Designing a minibinder against Nocardia RNA polymerase subunit beta

The target is DNA-directed RNA polymerase subunit beta from Nocardia.

Target sequence: MTTFVDSTLEDRCLRYRREFQLPAVIDPTSRHILLYVGARCGAVTMPTELGEQVRQRLRLAGIAGPVVAHPRARRWTFLTGPTQPDSISVTAAAELFRLYTTVACGGSQIVLPSPEDERTGYRTWVQSPQTTADRPPQSFVVDAARDAGASRTPGR

Starting binder: SKEEKKFIKIIQLIGQAHDDGKINTKEAIKYHKKLVKEIDKAGLKEFSKEVKGVIKFLEKQLQ

This is the structural model for those sequences.
Amino acid sequence: MTTFVDSTLEDRCLRYRREFQLPAVIDPTSRHILLYVGARCGAVTMPTELGEQVRQRLRLAGIAGPVVAHPRARRWTFLTGPTQPDSISVTAAAELFRLYTTVACGGSQIVLPSPEDERTGYRTWVQSPQTTADRPPQSFVVDAARDAGASRTPGR
Amino acid sequence: SKEEKKFIKIIQLIGQAHDDGKINTKEAIKYHKKLVKEIDKAGLKEFSKEVKGVIKFLEKQLQ
Repeated sequence: MTTFVDSTLEDRCLRYRREFQLPAVIDPTSRHILLYVGARCGAVTMPTELGEQVRQRLRLAGIAGPVVAHPRARRWTFLTGPTQPDSISVTAAAELFRLYTTVACGGSQIVLPSPEDERTGYRTWVQSPQTTADRPPQSFVVDAARDAGASRTPGR
Repeated sequence: SKEEKKFIKIIQLIGQAHDDGKINTKEAIKYHKKLVKEIDKAGLKEFSKEVKGVIKFLEKQLQ
């Protein structure tokens, strides 16, 4: 667990940008740190219980990447490599929808934990960013979610 | 279908607003229920069933 103690909103956003190459900016109206989804970073959001299974599957494959918790919605967001919307088949998209799983569109925004969010538990890291290269390919997260959602698929 | 893709985009926006804390769970339910009416008008019976499943998931959070 990585702790980002005693930093300002501005210092936190700068750290996300400098140390982890996350395309983050501060929205002055909401005071949220917004991650821009697109060519540099993708996002896959799913229910917490499914997210736990996906994270375990990825870790067994030697993959760990940043995961944000949204406690109020009881969902987790996995940060991934670039968004590839045309790479998901109609069948895969339907499966993800049934799992209440969203692959973020390019141009959308994900709110990242601020220091205030962490103090209140409003928004937290399940797995904090560790390196600039720790984001898994989006397809790996999508495939793990589909596999975990099937649950009854033996020998996989 | 093109119409299903349009509804899916709206659902994703509702979910994102909920994740971000911009709307609460009651509001998220309200918006999904409103969308179910539009999906039913479009004759998308299976899609309507799936969105009703999301509504049940959200209603469970209020318990």

All structures and binding effects described here are predicted by computer, and none has been measured in a laboratory.

The first mutant is Q12N/D20Y/T25L. In the starting binder, our initial baseline, Q12 on helix 1 rests against the target's T102, while D20 lies on target V111 and makes a backbone hydrogen bond to R123. T25, on helix 2, only grazes target R72. Predicted binding after these replacements is sharply reduced. The mutant finds no convincing placement on the target, so there are no new contacts to inspect. A bulky tyrosine may fit poorly at position 20, but any of the three changes could be responsible.

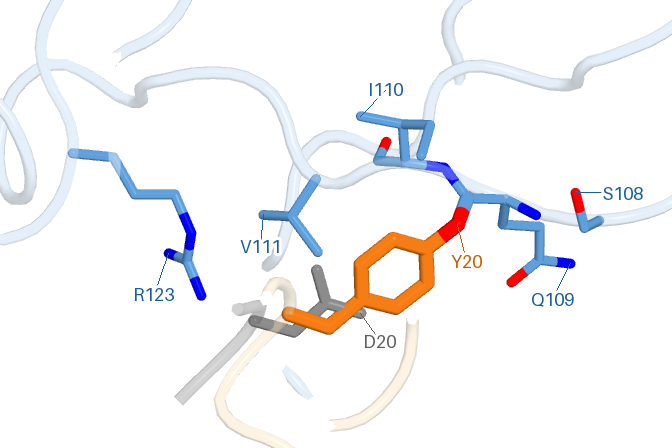
D20Y near target Q109, V111 and R123, with the old side chain in gray, the new one in orange and target residues in blue. Each close-up shows one of several predicted models, with close polar atoms joined by dashes; the discussion ignores those that don't recur across predictions.

K5R/I8V/G15A changes three positions along helix 1. Neither K5 nor I8 has a lasting contact with the target, and G15 just brushes its R75. Introduced into the binder, the trio gives an improved predicted affinity and becomes the baseline. V8 now meets the target's F97 and A15 its Y100, while R5 still has no regular partner. Alanine favors a helix more than glycine does and offers a methyl group to the tyrosine ring, a plausible benefit that cannot be separated from the other two replacements.

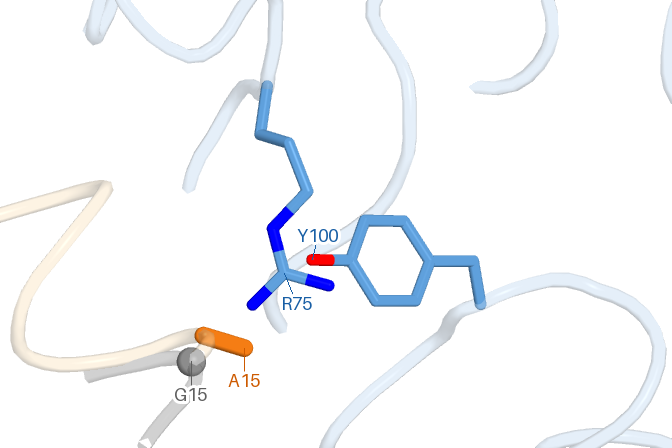
G15A with the target's R75 and Y100.

Next is I11Y/F57W. I11 leans on target F97, and F57, on helix 3, sits against target P47 and Y100. This mutant's affinity is estimated to be higher than the baseline's, and both replacements are kept. Y11 retains the F97 contact, hydrogen bonds to that residue's backbone and reaches Y100. W57 adds target R74 to the old partners, and the binder's H32 gains a hydrogen bond to Y100. The larger aromatic side chains probably help by enclosing this target tyrosine more fully.

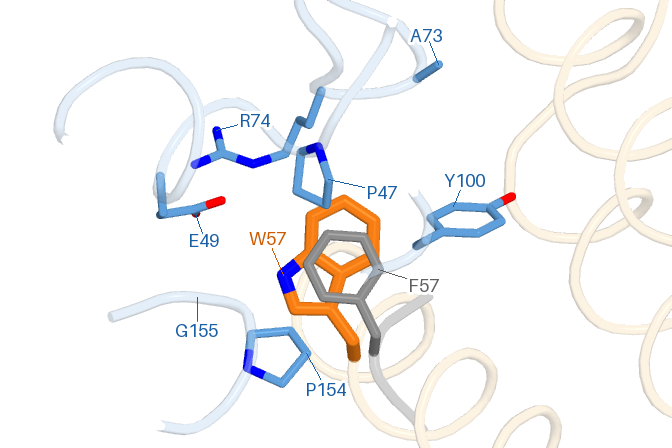
F57W among target residues including P47, R74 and Y100.

In Q12K/E50A, the outgoing glutamine touches target T102 and the glutamate lies against target F97 and R98. In this binder, the pair is predicted to boost binding, so it joins the baseline. K12 stays on T102 and adds a hydrogen bond to the backbone of target V103, while A50 keeps both of its predecessor's neighbors. Elsewhere, binder E4 reaches target V90, Y11 reaches T102, and binder G21 makes a backbone hydrogen bond to target R72. The reach of lysine may be useful here, and position 50 appears not to need an acid.

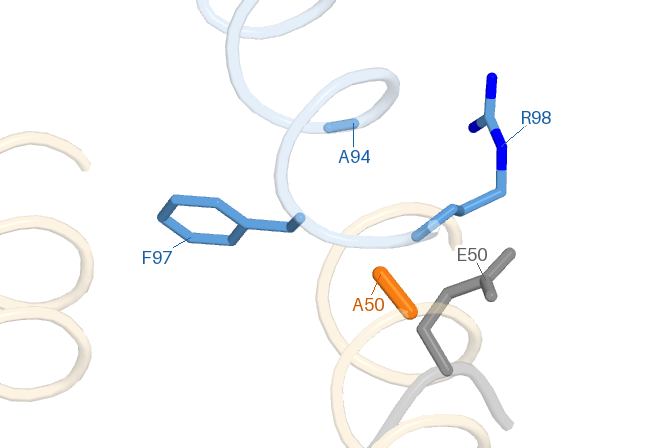
E50A beside the target's A94, F97 and R98.

H18F/E46D/F47L involves two helices. H18 contacts target A73, E46 forms a salt bridge with target R98, and F47 covers the target's V90, A93, A94 and F97. Computed binding after the change is far weaker, with no reliable bound arrangement, and the baseline stands. Leucine may cover that hydrophobic patch less well, and aspartate may be too short for the salt bridge, though this mutant cannot apportion the loss.

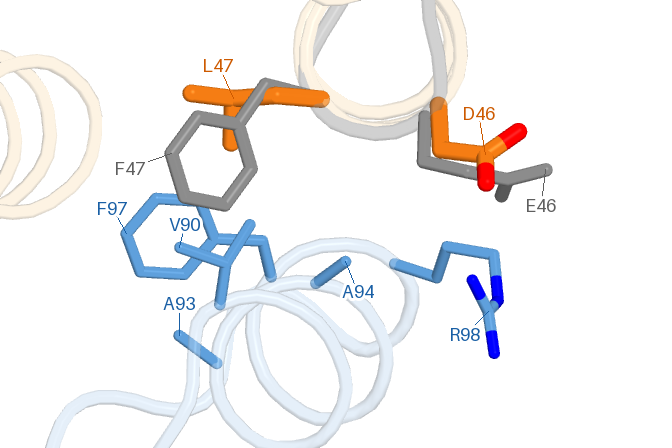
F47L and E46D laid onto the baseline's pose, near target V90, A94, F97 and R98.

D19W/D20M/L58F puts large nonpolar side chains at three sites. D19 rests on target H70 and pairs its charge with R75, D20 has its backbone hydrogen bond to target R123, and L58 skims target Y100. The modelled affinity is severely compromised, and the mutant is dropped. No well-defined complex emerges. Losing the salt bridge while forcing a tryptophan into its place is one likely cause.

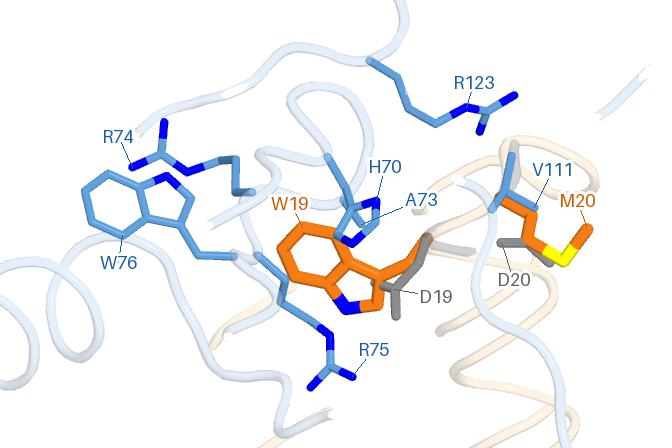
D19W and D20M overlaid on the baseline's pose, with target H70, R75, V111 and R123.

Y11I/E46D restores the original isoleucine and shortens an acid. Y11 touches the target's F97, Y100 and T102 and hydrogen bonds to the F97 backbone, while E46 pairs with target R98. Affinity is estimated to be lower than that of the baseline, which is retained. I11 touches only F97, and D46 has no persistent partner. Binder E4 and V8 lose their contacts too, and H32 lies against Y100 without its hydrogen bond. That bond appeared along with Y11, which suggests the tyrosine helps organize its surroundings, although the missing salt bridge may also matter.

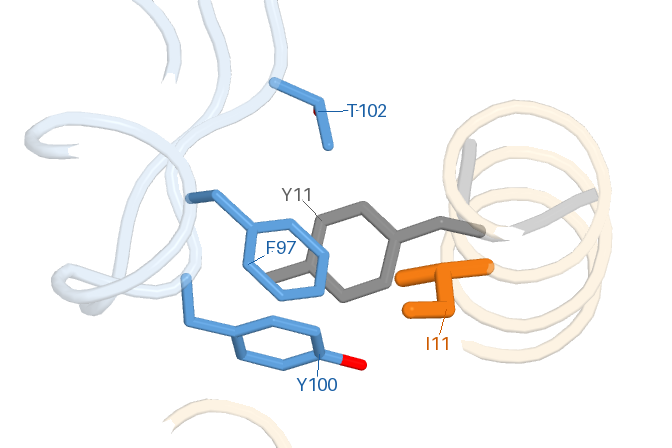
Y11I with the target's F97, Y100 and T102.

W57I/Q61E alters the far end of helix 3, where W57 nestles against target P47, R74 and Y100, and Q61 also touches R74. The pair is predicted to reduce binding greatly and is not kept. The binder's position becomes uncertain. Isoleucine probably cannot replace the broad face of a tryptophan, and any attraction between the new glutamate and R74 seems insufficient to compensate.

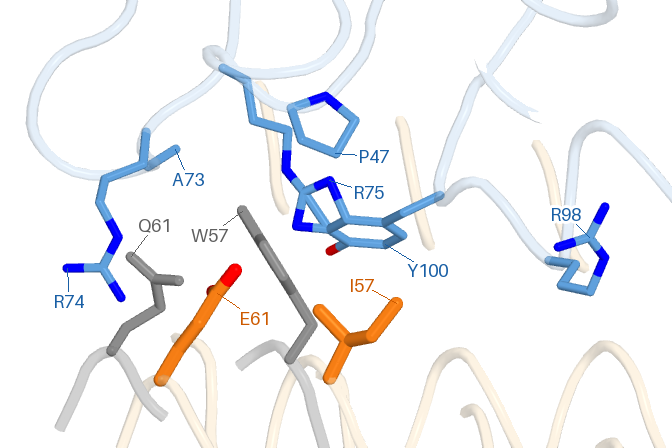
W57I and Q61E near target P47, R74 and Y100.

With D20N/A50F/V54E, the contacts in question are the backbone hydrogen bond from D20 to target R123, A50 against target F97 and R98, and V54 against target Y100. Predicted binding is much reduced, leaving the baseline as it is. There is no dependable model of the complex, but phenylalanine could crowd position 50, and glutamate would bring a charge into the largely nonpolar packing around Y100.

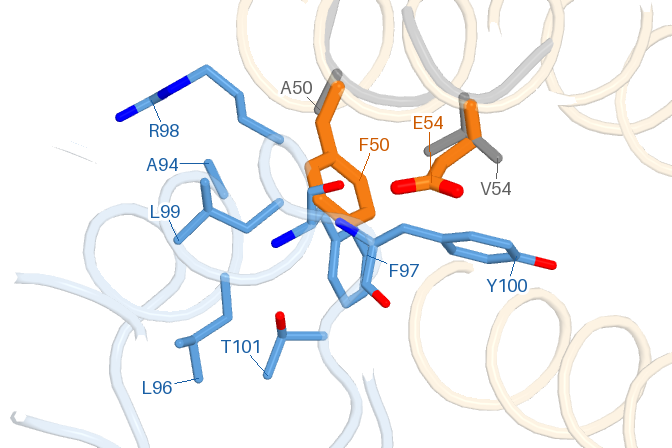
A50F and V54E placed on the baseline's pose, beside target F97, R98 and Y100.

Y11R/K12L replaces two neighbors that both hydrogen bond to the target's backbone, Y11 at F97 and K12 at V103. Both touch target T102, and Y11 also lies against the F97 and Y100 residues. Together the replacements give a badly compromised computed affinity and are discarded. No clear binding mode remains. Leucine has no side-chain hydrogen bond donor, and flexible, charged arginine is probably a poor substitute for a ring among aromatic neighbors.

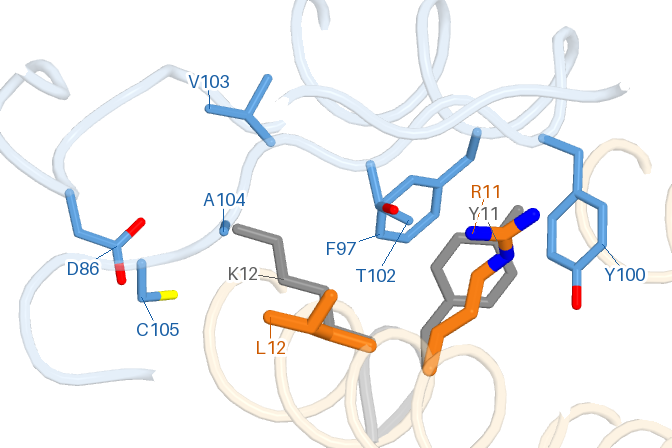
Y11R and K12L superimposed on the baseline's pose, with target F97, Y100, T102 and V103.

D19E/E46L changes two acids: D19, which touches target H70 and forms a salt bridge with R75, and E46, the partner of target R98. The mutant's affinity is estimated to be far below the baseline's, so it is set aside. It has no trustworthy placement on the target. Leucine cannot form a salt bridge, and glutamate at position 19, despite keeping the charge, may be too long for the local geometry.

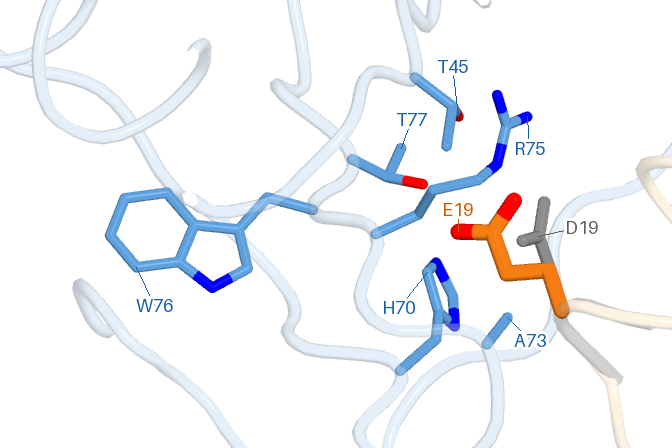
D19E laid onto the baseline's pose, near target T45, H70 and R75.

E46L/V54R again exchanges the acid facing target R98, this time along with the valine that rests on target Y100. In this binder, the combination is expected to cut binding steeply, and the baseline holds. The bound arrangement is unresolved. Besides the lost salt bridge, an added positive charge may be unwelcome on a target surface already rich in arginine. E46L has not been tested alone, so its share is unclear.

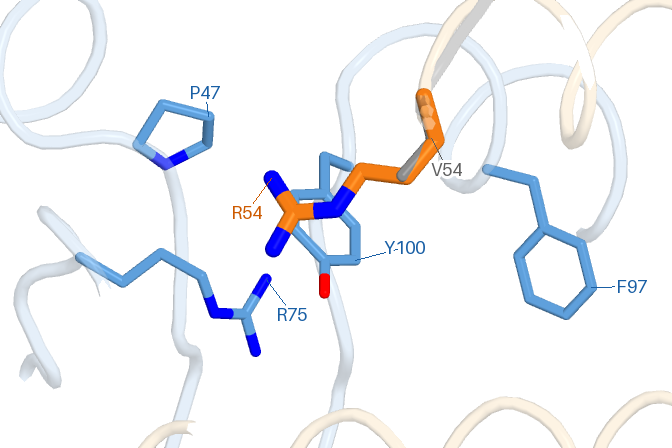
V54R overlaid on the baseline's pose, with target P47, R75, F97 and Y100.

A15F/D19N/D20L returns to helix 1. A15 sits on target Y100, D19 engages target H70 and R75, and D20 makes its backbone hydrogen bond to target R123. Modelled binding afterward is drastically reduced, and none of the replacements is kept. No credible complex is found. Phenylalanine may be too large for the space alanine occupies, and removing both acids probably weakens the attraction to the nearby arginines.

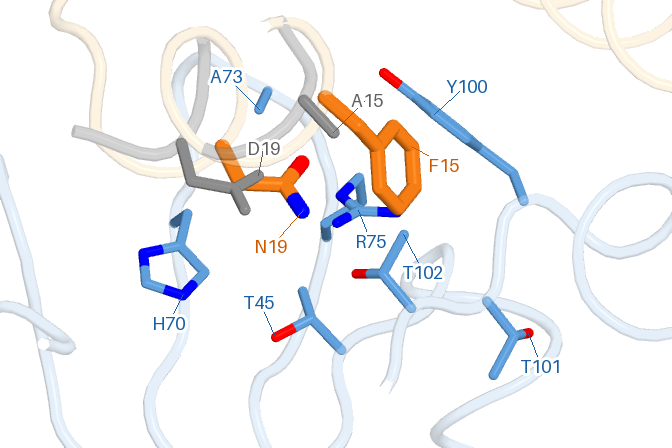
D19N and A15F placed on the baseline's pose, near target H70, R75 and Y100.

In H18F/G53A/V54A, the histidine touches target A73, the glycine has no stable contact, and the valine meets target Y100. These replacements give an improved predicted affinity and form the new baseline. F18 spans A73 and Y100, A53 reaches target R98, and A54 stays on Y100. Binder H32 and L58 also settle against Y100, while G21 loses its hydrogen bond to target R72 and Q61 its packing against R74. A closer fit around Y100 is a reasonable explanation, perhaps aided by a steadier helix with alanine in place of glycine. H18F also appeared in H18F/E46D/F47L, so that earlier loss now seems more likely to stem from its companions.

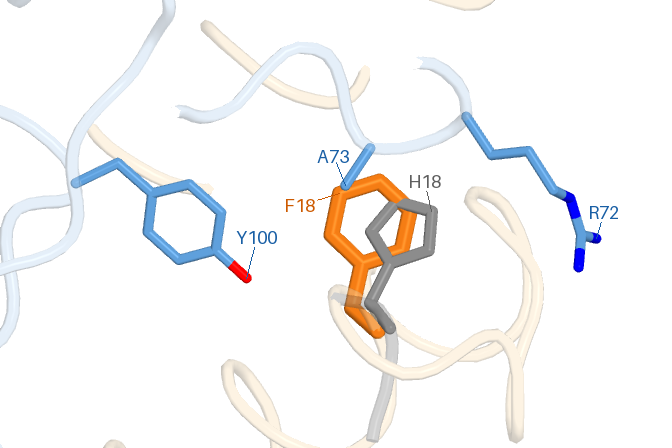
H18F with the target's R72, A73 and Y100.

E3L/E4A/K22Y removes three charges. E4 touches target V90, whereas E3 and the loop residue K22 have no consistent contact with the target. Affinity is estimated to be much lower than the baseline's, and the mutant is rejected. It has no settled position on the target, and the modest contact at E4 does not readily explain so large a loss.

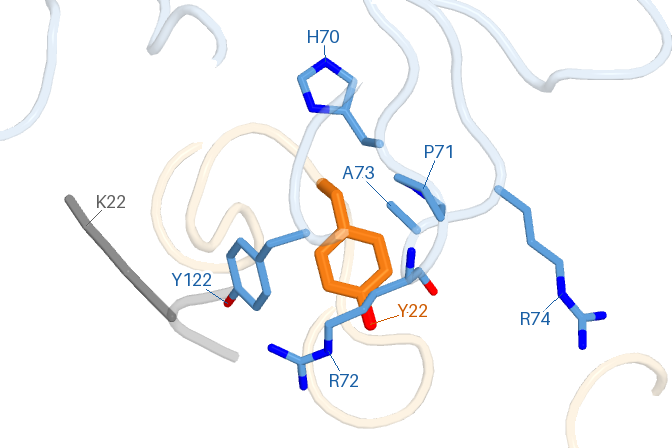
K22Y superimposed on the baseline's pose, near target H70, R72 and Y122.

E4D/D19E/L58P affects E4 against target V90, D19 against target H70 and R75, and L58 against target Y100. The set is predicted to reduce binding heavily and is not adopted. The binder shifts: D4 and P58 have no lasting contacts, and E19 only grazes the target's T45, H70, A73 and R75. Binder A15, A50 and W57 part from target Y100, F97 and R74, respectively. Proline probably distorts helix 3, though the lost salt bridge at position 19 could contribute as well.

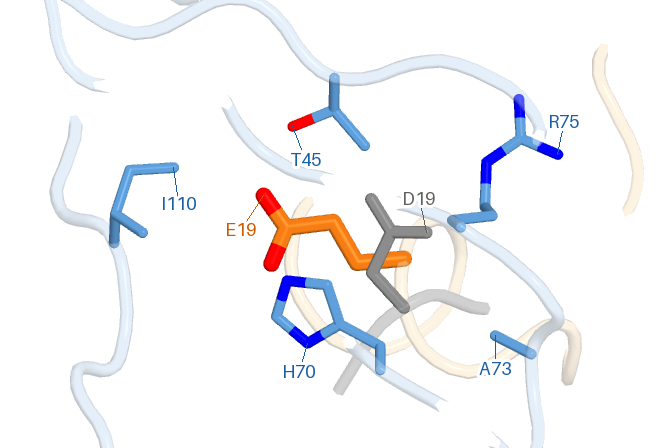
D19E among target T45, H70, A73 and R75.

The best design overall is the baseline reached with H18F/G53A/V54A, which also carries K5R/I8V/G15A, I11Y/F57W and Q12K/E50A. It is predicted to bind far better than the starting binder, and its interface is modelled with confidence.

Final binder: SKEERKFVKIYKLIAQAFDDGKINTKEAIKYHKKLVKEIDKAGLKEFSKAVKAAIKWLEKQLQ

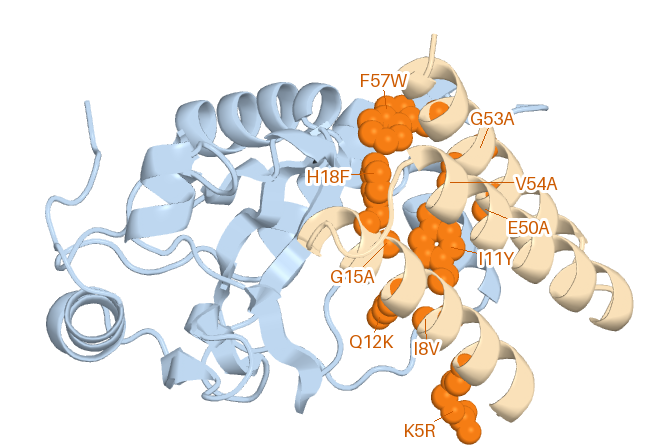
The whole final complex, with the target in pale blue, the binder in pale orange and side chains that differ from the start as orange spheres.

The predictions favor a binder that surrounds the target's F97 and Y100 with a mix of large rings and small side chains. On the binder, that means aromatic residues at 11, 18 and 57, alanines at 15, 50, 53 and 54, and hydrophobic support from V8, F47 and L58. Polar contacts complete the fit: Y11 and K12 hydrogen bond to the target's backbone, H32 to its Y100 and Q61 to its R74, while D19 pairs with target R75 and D20 makes a backbone hydrogen bond to R123.

The same predictions argue against bulk at binder positions 15 and 50, charge at 54, proline in helix 3, and giving up the rings at 11, 47 or 57. They also favor leaving E4, D19, D20 and E46 in place, since every mutant that changes one of them fares worse, even when the charge is preserved. Because the replacements all come in groups, these preferences are better supported as a combination than as rules for single positions.